The target is a cytosine methyltransferase from Bacteroidales.

Target sequence: MEKDVTEWFETASIDRYDLLKEYAKENRQHMTAAEKTLWTLLRQTVYGFKFRRQHPINDFIADFICLEAKLIIEVDGAYHSEPQQQKNDQVRTDILSDMGYKVIRFTNEEALSNPKAVLRTIKEELYYK

Starting binder sequence: MIRVRAVKEVDDDDDDTYYIVFVTEPDGKRVQVGELDDNKLTFLGPTDYDEEEVLELALKLIQ

Every verdict on binding comes from a computed assessment of a modelled structure, not from measurement.

## Candidate 1

Editing the starting binder with Y18Q/F43Q is expected to hurt greatly. Binder Y18, on strand 2, originally lies against target R52 and H55, while F43, on strand 4, only grazes the target. The edited binder cannot be placed reliably, and either lost ring could be responsible.

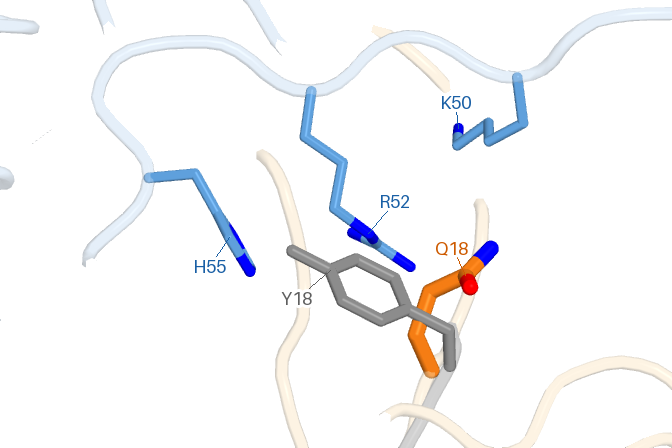
Y18Q beside target K50, R52 and H55, with the old side chain gray, the new one orange and target residues blue. Here and below, any dashes link polar atoms that lie close in one sampled model; the text goes by what most predictions agree on, which may be fewer bonds.

## Candidate 2

Y18Q/G28Y also comes out far behind the start in the prediction, again without a dependable placement. Binder G28 has no lasting contact to lose. Suspicion falls on the shared Y18Q, since glutamine lacks a flat ring to lay against arginine and histidine.

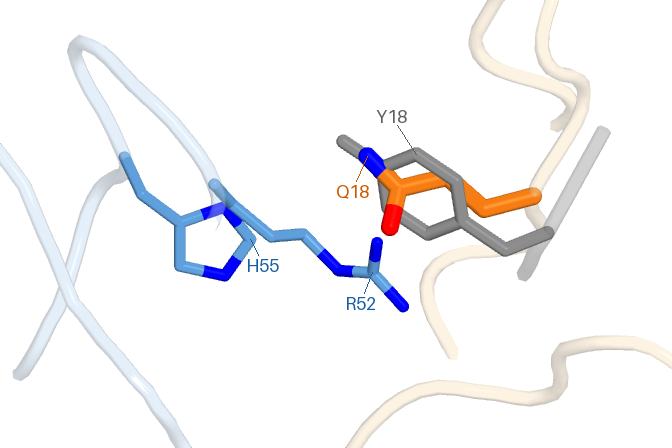
Y18Q beside target R52 and H55.

## Candidate 3

I20W/R30D/E35A is predicted to impair binding severely. In the starting binder, I20 touches target Y17, R30 pairs with target D15, and E35 engages target R52, H55 and L67. Added bulk or altered charge could be at fault, but no trustworthy complex emerges to distinguish them.

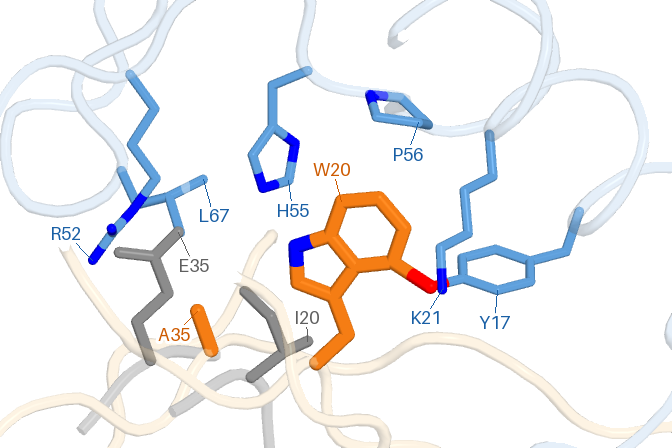
I20W/E35A near target Y17, R52, H55 and L67.

## Candidate 4

E25Q/R30A is expected to help, and replaces the start as the running best. On strand 3, A30 gives up the salt bridge to target D15 but packs against target I14 and forms a backbone-to-backbone hydrogen bond with it. The binder shifts, and its Q25 brushes target W8. The smaller alanine may let the backbones approach, though neither edit is tested alone.

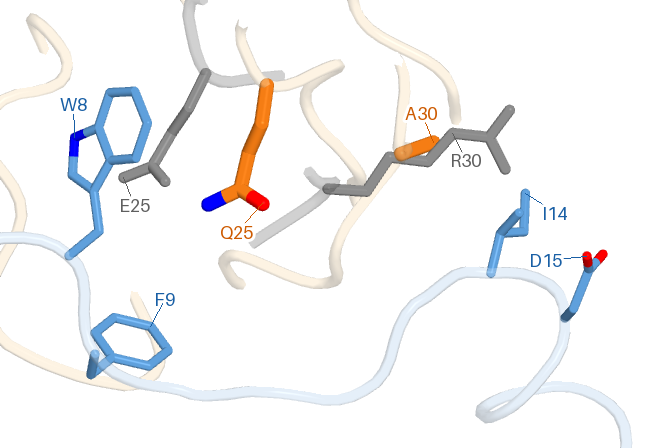
E25Q/R30A near target W8, I14 and D15.

## Candidate 5

The prediction puts E9I/D13F far behind the running best. On strand 1, I9 still touches target K21 but loses glutamate's salt bridge to it and hydrogen bond to target Y17. Loop residue F13 only skims target W39, R43 and R53, where aspartate made polar and packing contacts. The binder also moves, separating its D37 from target K50.

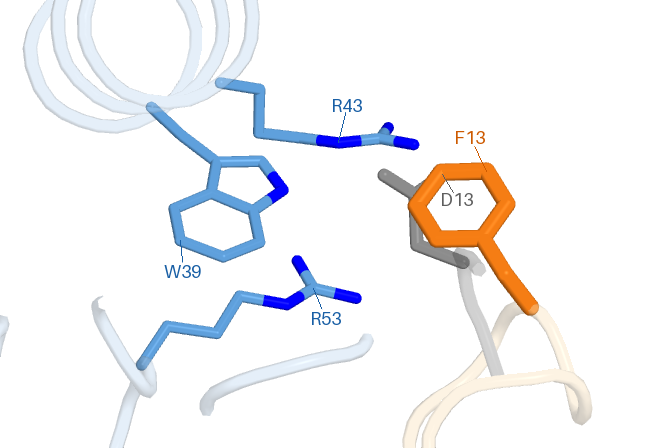
D13F beside target W39, R43 and R53.

## Candidate 6

I20P/Q32L is predicted to impair binding. Both new residues still meet target Y17, but strand 3 loses the hydrogen bonds from Q32 to target T11, A12 and P56, a plausible source of the setback.

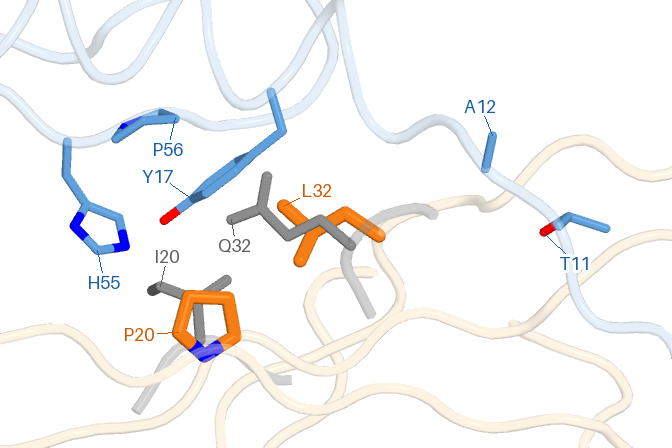
I20P/Q32L near target T11, A12, Y17 and P56.

## Candidate 7

E9V/D48P is expected to hurt badly. V9 loses hold of target Y17 and K21, while loop residue P48 gains contact with target W8. Links to target K50, K70 and M99 also disappear, so the damage may extend well beyond the edited sites.

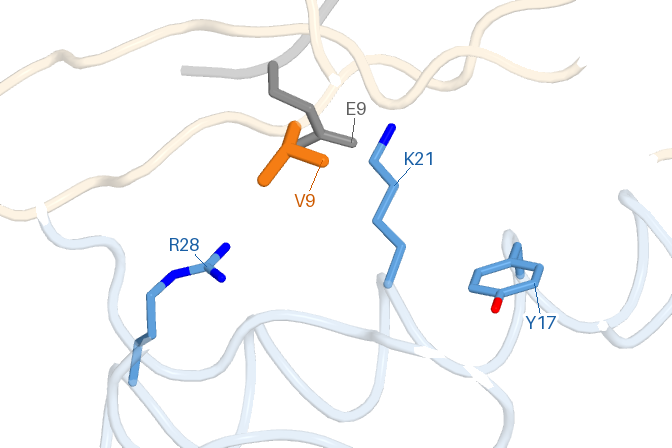
E9V beside target Y17, K21 and R28.

## Candidate 8

I20P/L44P falls far behind in the prediction, with no credible bound arrangement. Loop residue L44 normally rests on target I57 and L67 and hydrogen-bonds through its backbone to target Y101. Proline restricts the backbone and lacks an amide hydrogen, which may disturb this loop, although I20P could contribute.

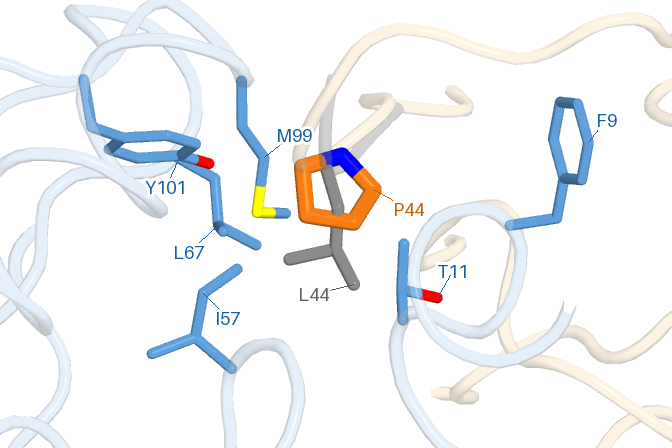
L44P near target I57, L67 and Y101.

## Candidate 9

E9V/Y18F/L44V is expected to hurt. F18 preserves the packing against target R52 and H55, and V44 keeps leucine's contacts while adding target M99. V9 is the likelier liability, since it loses target K21 and scarcely reaches target Y17.

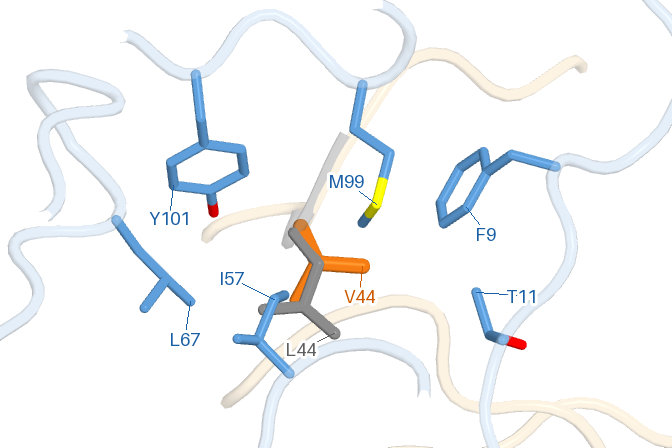
L44V near target I57, L67, M99 and Y101.

## Candidate 10

With E9T/Y18F, the design again comes out behind in the prediction. F18 retains the ring contacts, while T9, like valine, fails to engage target K21. These side chains may be too short, but a cost from removing the Y18 hydroxyl cannot be excluded.

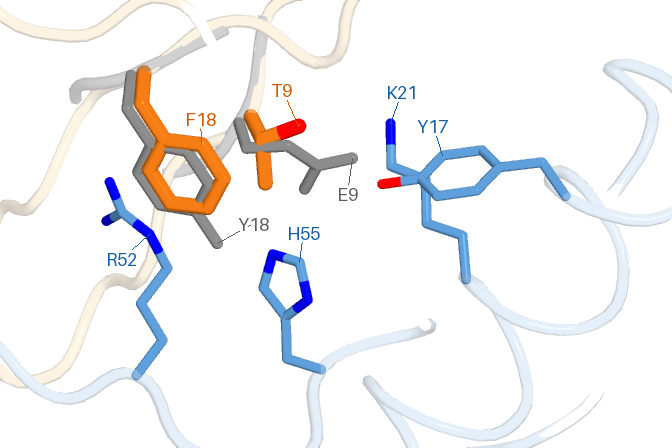
E9T/Y18F beside target Y17, K21, R52 and H55.

## Candidate 11

Q32S/P46L is predicted to impair binding. S32 keeps the backbone bonds to target T11 and A12 and adds a bond to the latter, but no longer reaches target Y17 or P56. In the binder loop, L46 exchanges proline's packing against target M99 for glancing contacts. Both edits appear to loosen the fit.

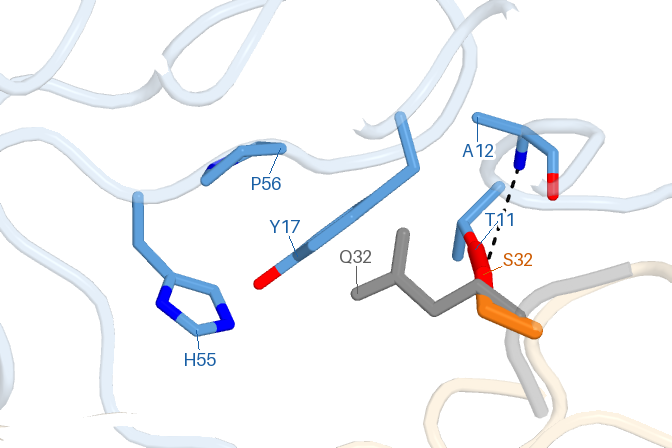
Q32S near target T11, A12, Y17 and P56.

## Candidate 12

Q25Y/F43Q is expected to hurt considerably. Y25 loses a faint contact with target W8, Q43 retains the backbone bond to target K70, and binder D37 parts from target K50. Contacts at the edited sites hardly explain so large a drop; F43 may instead support the binder's own structure.

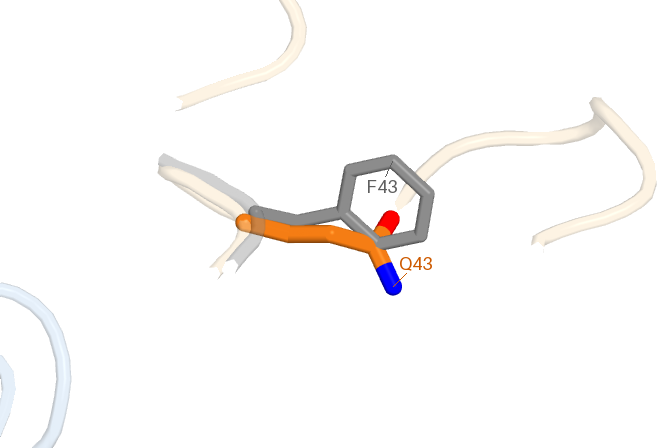
F43Q, with no target residue near enough to be drawn.

## Candidate 13

Q25V/E35M comes out behind in the prediction. On strand 3, M35 maintains contact with target L67, but a neutral side chain cannot form glutamate's salt bridge with target R52. That seems more consequential than V25 losing the light touch on target W8.

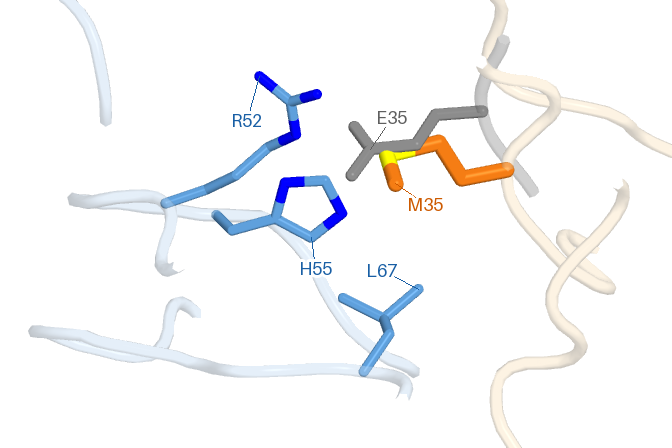
E35M beside target R52, H55 and L67.

## Candidate 14

Q32V/Y49E is predicted to impair binding. V32 holds target A12 and Y17 but loses the bonds to target T11 and P56, while loop residue E49 gives up tyrosine's packing against target W8. The binder shifts and its Y18 leaves target H55, so several losses may contribute.

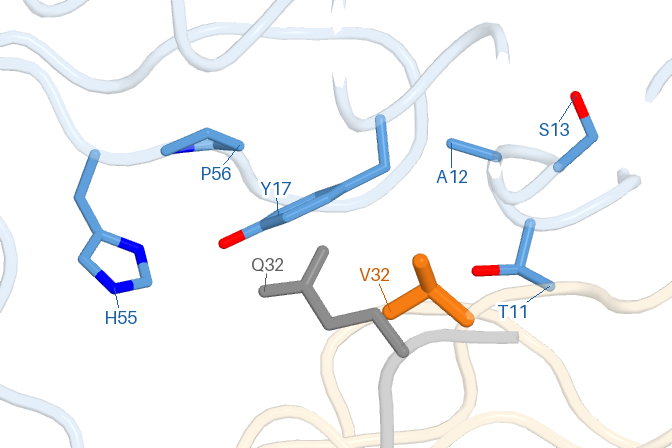
Q32V near target T11, A12, Y17 and P56.

## Candidate 15

E9I/I20P comes out ahead in the prediction and becomes the running best. I9 lies against target K21 without glutamate's polar bonds, and P20 maintains contact with target Y17. Binder R5 gains target I14, and binder D14 takes over target W39 and R53 as its neighbours D11 and D13 lose contacts.

Isoleucine may suit the hydrocarbon stretch of lysine, making a salt bridge unnecessary. Both edits appeared earlier in losing combinations, a reminder that a joint result cannot be assigned to each member.

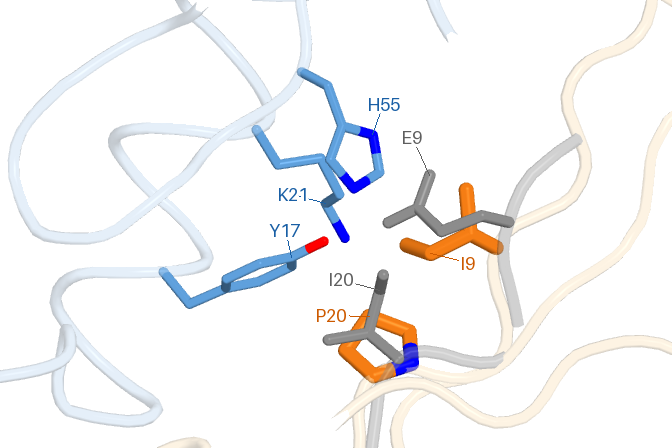
E9I/I20P beside target Y17, K21 and H55.

## Candidate 16

Q32N/D37Q is expected to hurt greatly. N32 keeps target A12 and Y17 but loses the bond to target T11. Further along strand 3, Q37 replaces salt bridges to target K50 and R52 with a hydrogen bond to the arginine. A neutral amide probably complements this positive patch poorly.

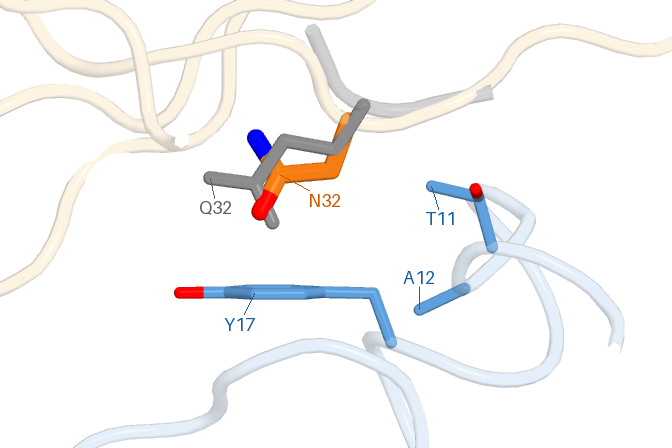
Q32N near target T11, A12 and Y17.

## Candidate 17

V7I/D27S/L44V is predicted to improve binding and is carried forward. On strand 1, I7 meets target I14 as valine did, and loop position 27 still has no stable target contact. V44 keeps target I57 and Y101 but leaves target L67, while binder E35 gains packing against target R52. These modest changes do not reveal which edit supplies the benefit.

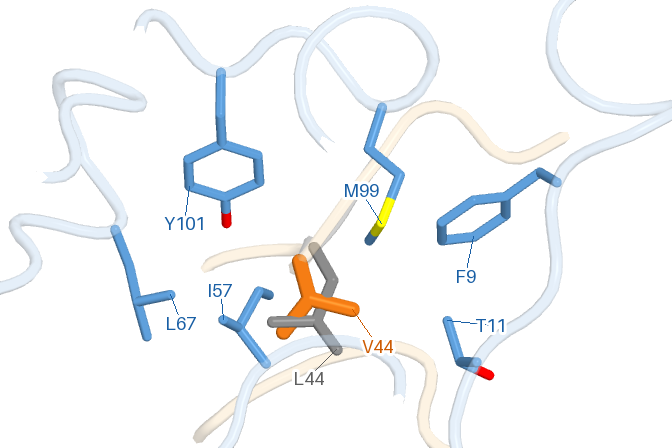
L44V near target I57, L67 and Y101.

## What the predictions favor

Candidate 17 is the overall best, far ahead of the start in predicted binding, and carries V7I/E9I/I20P/E25Q/D27S/R30A/L44V.

Final sequence: MIRVRAIKIVDDDDDDTYYPVFVTQPSGKAVQVGELDDNKLTFVGPTDYDEEEVLELALKLIQ

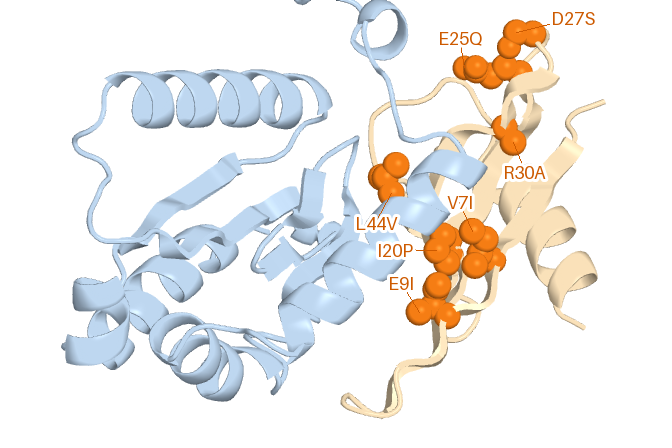
The final complex, with the target pale blue, the binder pale orange and side chains that differ from the start as orange spheres.

Because every candidate combines edits, preferences at single positions remain inferences. The predictions favor acidic binder residues at 16, 35 and 37 facing the patch formed by target K50 and R52, with an aromatic ring at 18, preferably tyrosine, against target R52 and H55. Every candidate seen to break the bridge from binder D37 to target K50 falls far behind.

Along target T11 to I14, the predictions favor backbone hydrogen bonding, with a small residue at binder position 30 and glutamine at 32. Nonpolar packing completes the fit: binder I7, I9, P20 and F22 cover target I14, Y17 and K21, while binder V44 and P46 meet target I57 and M99.

The changes to avoid, as far as the predictions show, are neutralizing binder positions 35 or 37, replacing the rings at 18 or 43 with glutamine, substituting Q32, shortening position 9 to valine or threonine, and placing phenylalanine at 13 or proline at 44.